The binder covered two adjoining patches of extracellular matrix regulatory protein A: a helix mixing nonpolar and charged side chains, and a partly hydrophobic stretch of strands with an acidic turn.

Target sequence: MTIKLINIGFGNIISANRMISIVSPESAPIKRMIQDARDRGMLIDATYGRRTRAVVVMDSDHIILSAVQPETVAHRLSVKEEIMDEGQG

Starting antibody Fv: VH: EVKLQQSGAELVKPGASVKLSCTASGFTFTDYYIHWVKQRPGQGLEWIGRITPIIGSTKYDPKFQGKATITVDMYSNIAYLRLTSLTSEDTAVYYCGRSDYLPDEFLWGAGTTVTVSS VL: DIELTQSPSSVPVTLGESVSISCRSSTSLLLSNGSNALYWFLQRPGQSPQLLIYYASRRASGVSDRFSGSGSGTDFTLRISRVEAGDFGVYYCLQTLGTPYTFGSGTKLEIK

This is the structural model for those sequences.
Amino acid sequence: MTIKLINIGFGNIISANRMISIVSPESAPIKRMIQDARDRGMLIDATYGRRTRAVVVMDSDHIILSAVQPETVAHRLSVKEEIMDEGQG
Amino acid sequence: EVKLQQSGAELVKPGASVKLSCTASGFTFTDYYIHWVKQRPGQGLEWIGRITPIIGSTKYDPKFQGKATITVDMYSNIAYLRLTSLTSEDTAVYYCGRSDYLPDEFLWGAGTTVTVSS
Amino acid sequence: DIELTQSPSSVPVTLGESVSISCRSSTSLLLSNGSNALYWFLQRPGQSPQLLIYYASRRASGVSDRFSGSGSGTDFTLRISRVEAGDFGVYYCLQTLGTPYTFGSGTKLEIK
Repeated sequence: MTIKLINIGFGNIISANRMISIVSPESAPIKRMIQDARDRGMLIDATYGRRTRAVVVMDSDHIILSAVQPETVAHRLSVKEEIMDEGQG
Repeated sequence: EVKLQQSGAELVKPGASVKLSCTASGFTFTDYYIHWVKQRPGQGLEWIGRITPIIGSTKYDPKFQGKATITVDMYSNIAYLRLTSLTSEDTAVYYCGRSDYLPDEFLWGAGTTVTVSS
Repeated sequence: DIELTQSPSSVPVTLGESVSISCRSSTSLLLSNGSNALYWFLQRPGQSPQLLIYYASRRASGVSDRFSGSGSGTDFTLRISRVEAGDFGVYYCLQTLGTPYTFGSGTKLEIK
């Protein structure tokens, strides 16, 4: 299994294969999920004070807040490493 | 009225499978954890696992991995518990439960009795 | 796994008396907001469990003020004042700090 690392903003890098889902922070249930993670010490705020655009749910139940839009994070998941792709020229 | 409607009693043979259902009434599952809990005759409560319907994620007690599968049909608002390779140890009442993502409520269904008999 | 140890396993009680039930956790259940991830339930004979207390100390809607929860961290207590006939059954604590979620073994409240 190839471990894929993706940048979720400000140099915060995570293992893509440990992600469960990427969701919008806008709905009330997701906001409650974020607050629960905060109360448990399982919230990672990777926004650096910027507006949260994506909520990344990890298989460990950690919640990561990113200022990168969900569509951009999802796109980064689908793109192969440049080194691997460039070698196939 | 907000409640969980569970399917009727099951009498099944060893080695078979069974699928229990839990229907939301007065609410939708998208906003909640849905739990399954086992209680053998005369025994305490055992948490089997939960599903988080909005993201489709499940968590199980390791002792039930391979035995139990929790799914949800969001269209019909029904949660399911599938039990496989049934033995006499699976004879129990199975409850579904609903909790908020914050730990500030917990609603129980009435339970479904499964009897595994040769 | 987080273990919850309930004591006593059974307690005979006369109607009108008060009783305390203990739940001890193998690890702290304390949350950053000062609450604890602990529920108390009552299961009356032949019935499904009923929520009494959440966050270790807050009564669920419709639950009599005769029930009170206390404690923090690892040691929790449910107190039942002026026990009534409807209070007999088995009391369970449940932790939801971490998966797998775990119940205590139960405390049976019996008429003396």

Numbering is sequential along each chain. Binder residues are marked VH or VL, and unmarked residues are the target's. Initially, VH CDR3 lay along the helix from Pro29 to Asp36, and VL met its end at Asp39 and Arg40. VH CDR2 covered Ile20, Ser21 and Val57 and formed salt bridges with Asp61. All complexes were modelled, so structures and outcomes alike are predictions, not measurements.

## Round 1

Owing to VH Asp31Glu and VL Thr96Val/Leu97Tyr, the predicted complex weakened greatly. VH Asp31 had rested on Pro29, while the VL Thr96 backbone hydrogen-bonded to Arg40 and VL Leu97 grazed it. The variant could not be placed reliably, leaving the cause unresolved, and the starting design remained the incumbent.

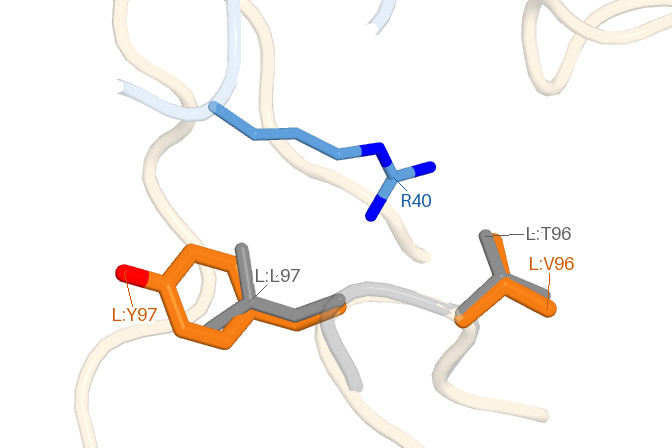
VL Thr96Val/Leu97Tyr near Arg40, overlaid on the earlier pose, with old side chains gray, new ones orange and target residues blue. Each close-up shows one of several predicted models, with close polar atoms joined by dashes; only those that persist from model to model count as bonds in the text.

## Round 2

The binder bearing VH Ser57Ile and VL Leu31Lys/Ala37Gln was predicted to engage the target far less tightly than the incumbent. VH Ser57 had touched Ile20, and VL Leu31 had lain against Arg40, with VL Ala37 nearby. Lysine might have repelled that arginine, but no dependable structure emerged to show it.

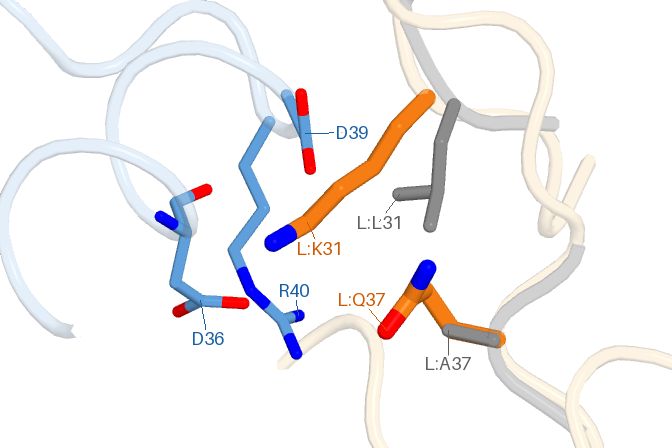
VL Leu31Lys/Ala37Gln overlaid on the earlier pose, with Asp36, Asp39 and Arg40.

## Round 3

When VH Lys59Arg/Tyr101Asn and VL Asn33Tyr went into the binder, predicted affinity fell sharply. VH Lys59 had paired with Asp61, VL Asn33 had hydrogen-bonded to Asp39, and VH Tyr101 had spanned Pro29, Arg32 and Met33. Losing that broad ring was plausibly costly, although the new arrangement was uncertain.

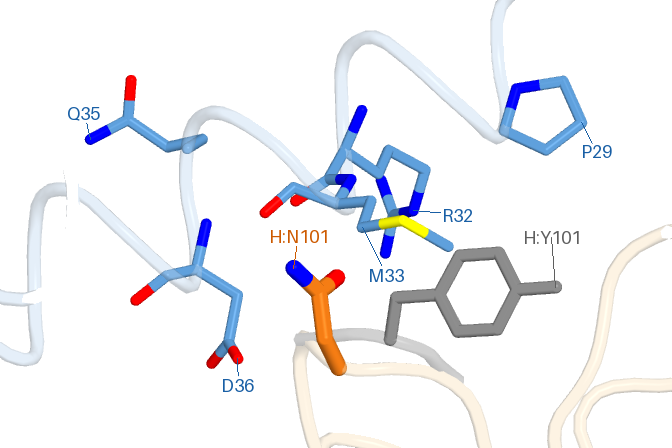
VH Tyr101Asn overlaid on the earlier pose, with Pro29, Arg32 and Met33.

## Round 4

Owing to VH Asp31Asn, the modelled complex strengthened, giving a new incumbent. The neutral amide sat against Pro29 as the acid had, while VL Ser32 lost two hydrogen bonds to the backbone of Arg38 and Asp39. These contacts did not explain the gain.

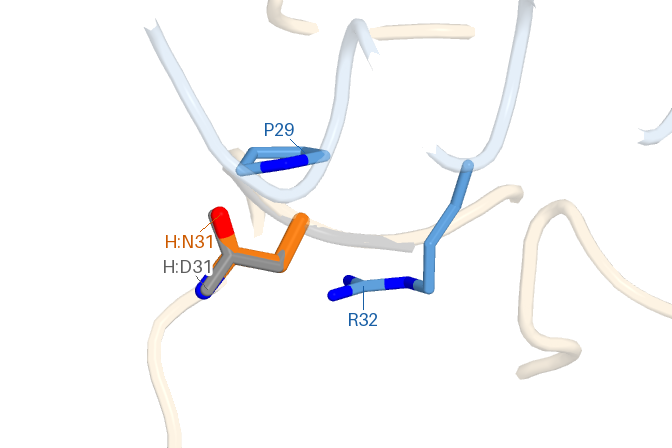
VH Asp31Asn beside Pro29 and Arg32.

## Round 5

The binder bearing VH Asn31Asp/Tyr101Glu and VL Tyr55Leu was expected to engage far less tightly than the incumbent. VH Asn31 had touched Pro29, and VL Tyr55 had skirted Asp36 and Asp39. No trustworthy placement resulted, but glutamate seemed a poor substitute for a ring covering nonpolar Pro29 and Met33.

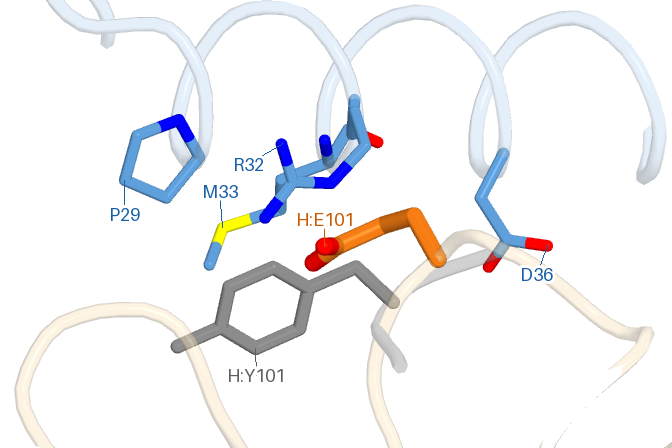
VH Tyr101Glu overlaid on the earlier pose, with Pro29, Arg32 and Met33.

## Round 6

With VH Asn31Asp/Ser57Tyr and VL Ser32Ala introduced, predicted affinity rose, and all three were carried forward. VH Tyr57 lay against Ile20, which serine had only brushed, and hydrogen-bonded to the Asp59 backbone. VL Ala32 exchanged serine's bonds to the Asp39 and Gly41 backbones for a main-chain bond with Asp39. The VH Asp31 backbone bonded to Arg32.

Since VH Asp31 merely restored the starting residue, the other two replacements probably supplied the gain, in unknown shares.

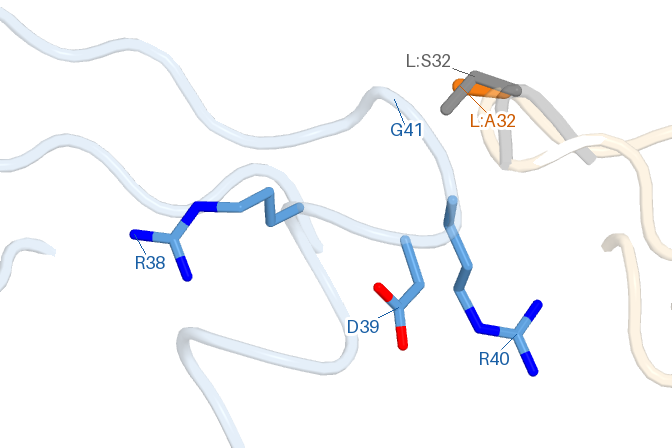
VL Ser32Ala beside Arg38, Asp39, Arg40 and Gly41.

## Round 7

Owing to VH Thr52Val/Asp100Tyr/Tyr101Lys, the computed complex weakened severely. VH position 52 stayed marginal to Met33, and VH Tyr100 replaced a salt bridge to Arg32 with a hydrogen bond and packing. VH Lys101 met Asp36 instead of Pro29, Arg32 and Met33. Packing on Ile30 and Ser21 also disappeared, suggesting a wider loosening.

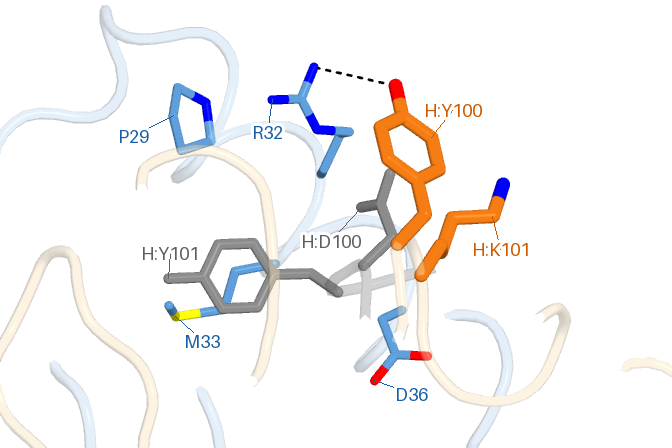
VH Asp100Tyr/Tyr101Lys with Pro29, Arg32, Met33 and Asp36.

## Round 8

The binder bearing VL Leu31Phe was predicted to engage less tightly than the incumbent. Both side chains leaned on Arg40, so the contacts offered no clear reason. Branched leucine may have fitted the arginine's aliphatic stem better than a larger, rigid ring.

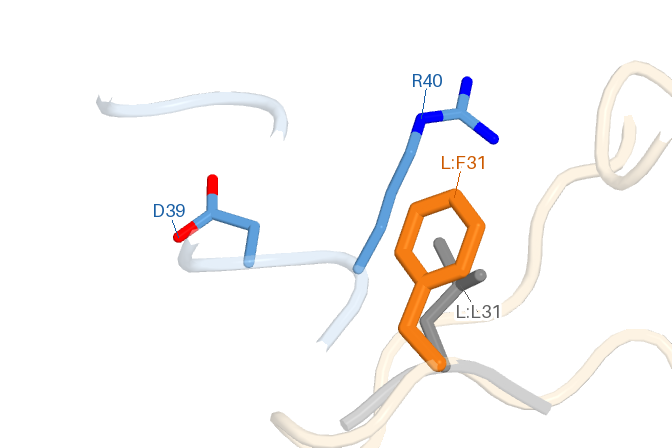
VL Leu31Phe beside Asp39 and Arg40.

## Round 9

When VH Thr30Ser/Tyr101Phe and VL Leu31Gln were put in, computed affinity fell steeply. VH position 30 remained peripheral, and VH Phe101 kept tyrosine's partners. Polar VL Gln31, however, only skimmed Asp39 and Arg40. Lost leucine packing was a likely cause, though VH Asp31 also slipped off Pro29.

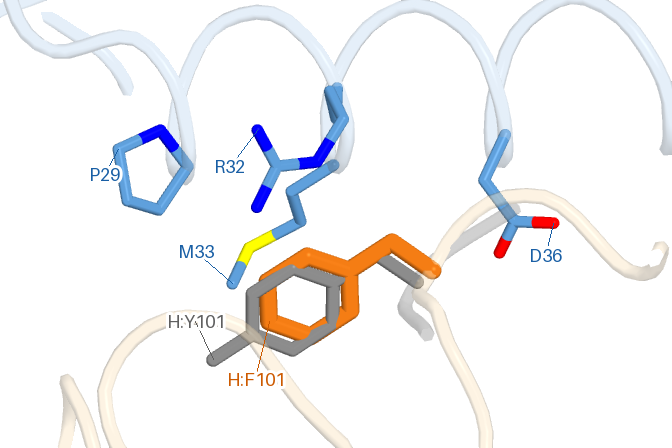
VH Tyr101Phe with Pro29, Arg32, Met33 and Asp36.

## Round 10

Owing to VH Gly56Asn/Tyr101Phe/Pro103Gly, the predicted complex strengthened, and this variant became the incumbent. VH Phe101 still covered Pro29, Arg32 and Met33. Neither VH Asn56 nor VH Gly103 touched the target steadily, though the proline had grazed Asp36, and VH Asp100 lost its salt bridge to Arg32.

Glycine may have let the loop settle, but no replacement could be credited alone. The result did suggest that phenylalanine had not driven the loss in round 9.

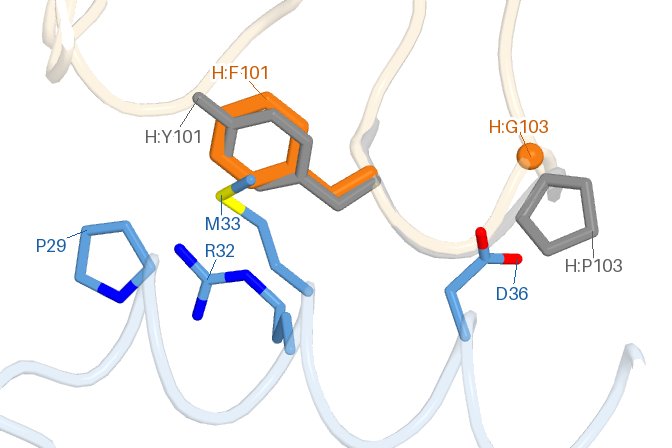
VH Tyr101Phe/Pro103Gly with Pro29, Arg32, Met33 and Asp36.

## Round 11

The binder bearing VL Thr96Asp was modelled as engaging about as tightly as the incumbent, which stayed. The backbone bond to Arg40 persisted, the side-chain hydrogen bond became a salt bridge, and VL Tyr39 gained a bond to Arg40. The cost of stripping water from aspartate may have offset these gains.

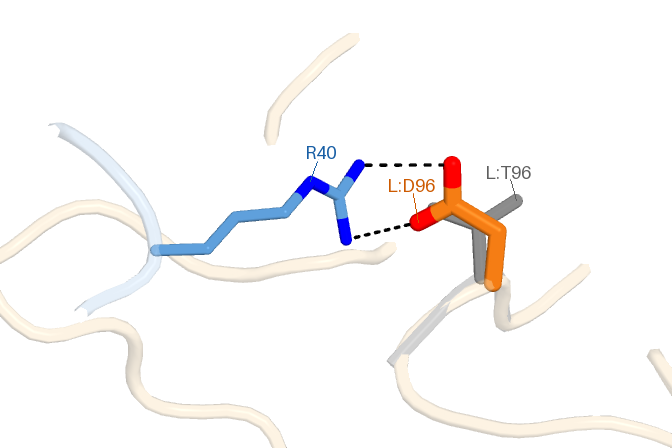
VL Thr96Asp beside Arg40.

## Round 12

When VH Ile55Val/Tyr57Trp/Phe101Tyr went in, predicted affinity roughly held, and none was kept. VH Trp57 reached beyond Ile20 to Val57, Asp59 and Asp61, whereas the shorter VH Val55 retained Ser21 but lost Val57. These effects may have cancelled. VH Tyr101 matched phenylalanine's contacts.

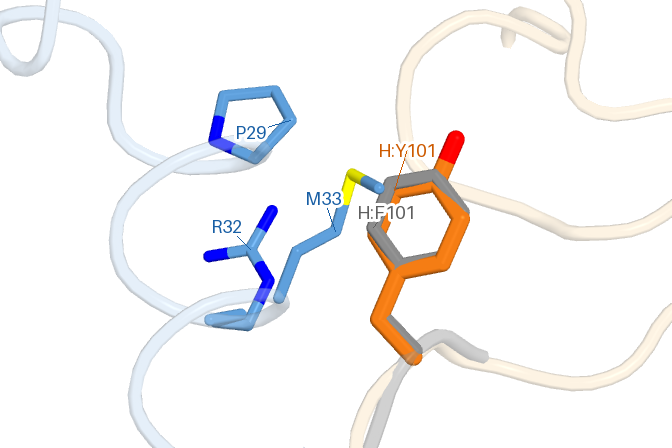
VH Phe101Tyr with Pro29, Arg32 and Met33.

## Round 13

Owing to VH Tyr57Arg/Phe101Tyr and VL Ala32Ile, the modelled complex weakened. VH Arg57 added a salt bridge to Asp61 and bonds to the Met58 and Asp59 backbones, VL Ile32 added packing from Asp39 to Gly41, and VH Tyr101 kept the ring's contacts. However, VH Lys59 lost its bond to Asp59, hinting that the neighbouring positive side chains competed for one acidic turn.

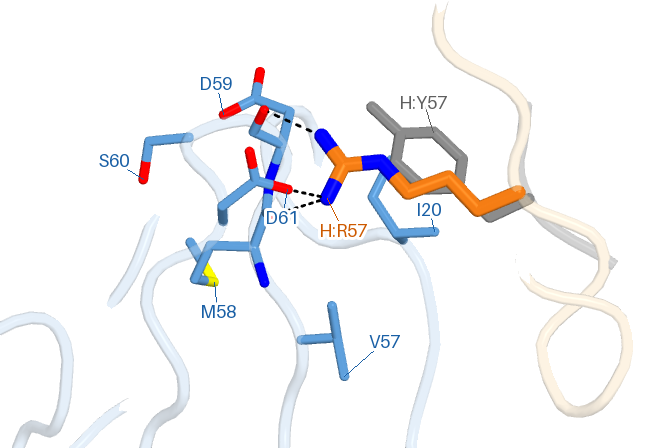
VH Tyr57Arg with Ile20, Met58, Asp59 and Asp61.

## Round 14

The binder bearing VH Asp104Pro was expected to engage about as tightly as the incumbent and was not adopted. Neither residue made lasting target contact, which probably explained the tolerance. New packing of VH Thr52 against Met33 brought no evident benefit.

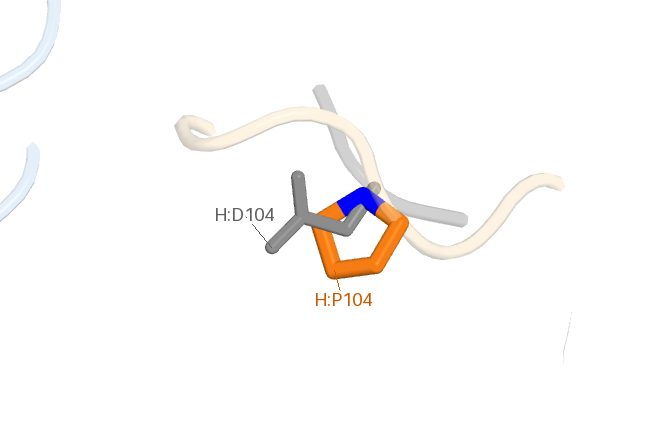
VH Asp104Pro, with no target residue near enough to draw.

## Round 15

With VH Tyr57Trp/Leu102Val and VL Leu97Val in place, computed affinity held about level, leaving the incumbent unchanged. Tryptophan again spread beyond Ile20, but VH Val102 scarcely reached the helix where leucine had covered Arg32, Gln35 and Asp36, and VH Asp31 left Pro29. Gains and losses possibly balanced. VL position 97 stayed marginal to Arg40.

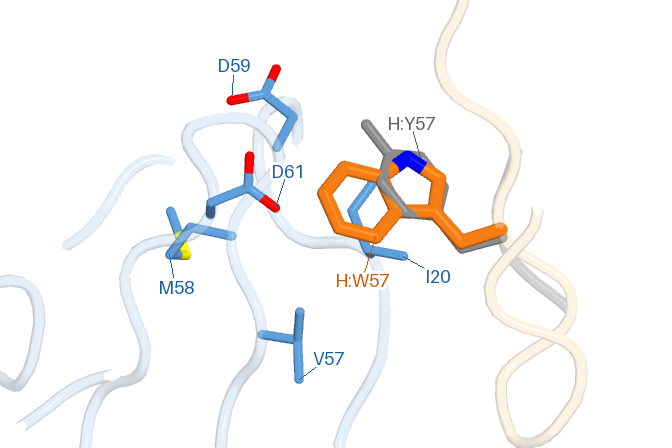
VH Tyr57Trp with Ile20, Val57, Asp59 and Asp61.

## Round 16

After VL Leu97Arg, the predicted complex stayed about as strong as before, and the incumbent was retained. Both residues only brushed Arg40, so the added positive charge could presumably point into solvent.

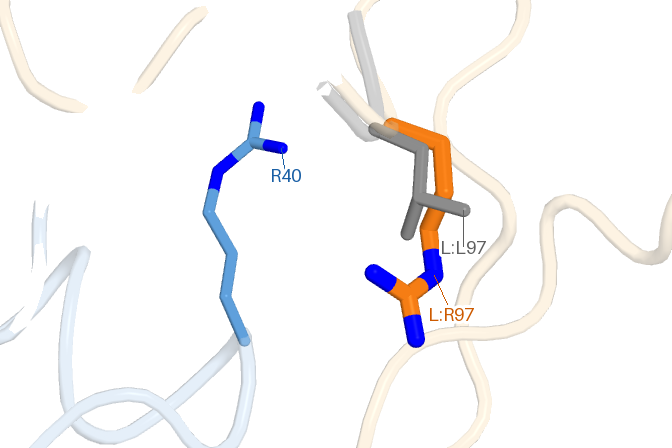
VL Leu97Arg near Arg40.

## Round 17

The binder bearing VH Asp31Ala/Ile55Arg/Leu102Phe was predicted to engage far less tightly than the incumbent. VH Asp31 had touched Pro29 and paired with Arg32, VH Ile55 had covered Ser21 and Val57, and VH Leu102 had fitted against the helix. A lost salt bridge, buried charge or crowding could each have contributed, but the variant's placement was too uncertain to tell.

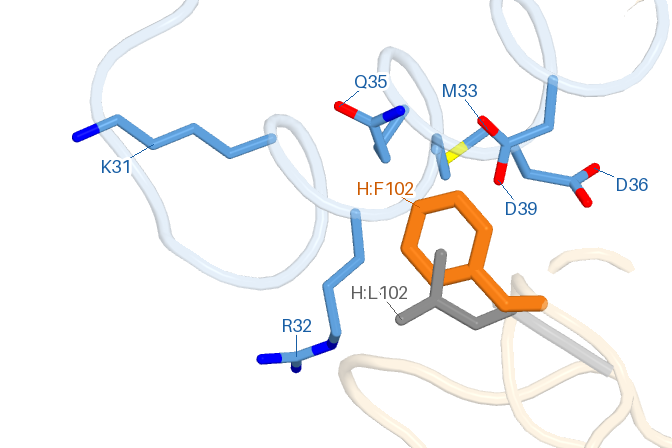
VH Leu102Phe overlaid on the earlier pose, with Arg32, Gln35 and Asp36.

## The resulting design

The best design came from round 10: VH: EVKLQQSGAELVKPGASVKLSCTASGFTFTDYYIHWVKQRPGQGLEWIGRITPIINYTKYDPKFQGKATITVDMYSNIAYLRLTSLTSEDTAVYYCGRSDFLGDEFLWGAGTTVTVSS VL: DIELTQSPSSVPVTLGESVSISCRSSTSLLLANGSNALYWFLQRPGQSPQLLIYYASRRASGVSDRFSGSGSGTDFTLRISRVEAGDFGVYYCLQTLGTPYTFGSGTKLEIK

It carried VH Gly56Asn/Ser57Tyr/Tyr101Phe/Pro103Gly and VL Ser32Ala. Its predicted binding was far better than the starting design's, with moderate confidence in the interface.

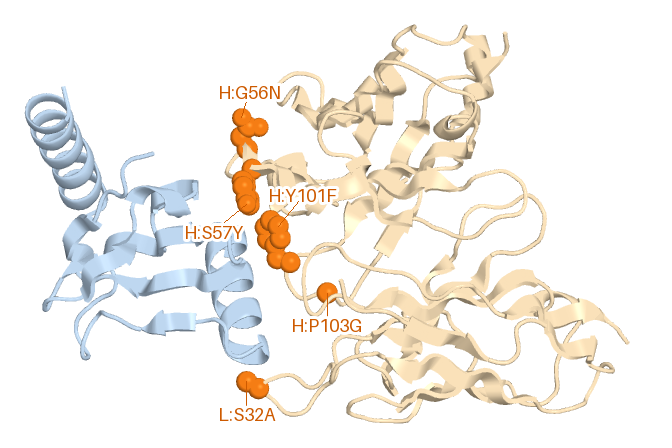
The final complex, with the target pale blue, the binder pale orange and side chains differing from the start as orange spheres.

## What the predictions favored

On the helix, the predictions favored phenylalanine or tyrosine at VH 101 over Pro29, Arg32 and Met33, flanked in the best design by VH Ile54 and VH Leu102. Every variant with asparagine, glutamate or lysine at VH 101 fared far worse, though always alongside other replacements. At the helix end, they favored VL Leu31 against Arg40 over aromatic or polar alternatives, with only phenylalanine tested alone. Small VL Ala32 and its neighbour VL Asn33 bonded to the Asp39 backbone, and threonine or aspartate at VL 96 served Arg40 about equally.

On the strands, the favored arrangement was an aliphatic residue at VH 55, an aromatic at VH 57 over Ile20, and VH Arg50 and VH Lys59 paired with Asp61. Arginine at VH 55 or VH 57 appeared only in poorer combinations and seemed best avoided. Overall, preserving nonpolar packing served predicted affinity better than adding salt bridges.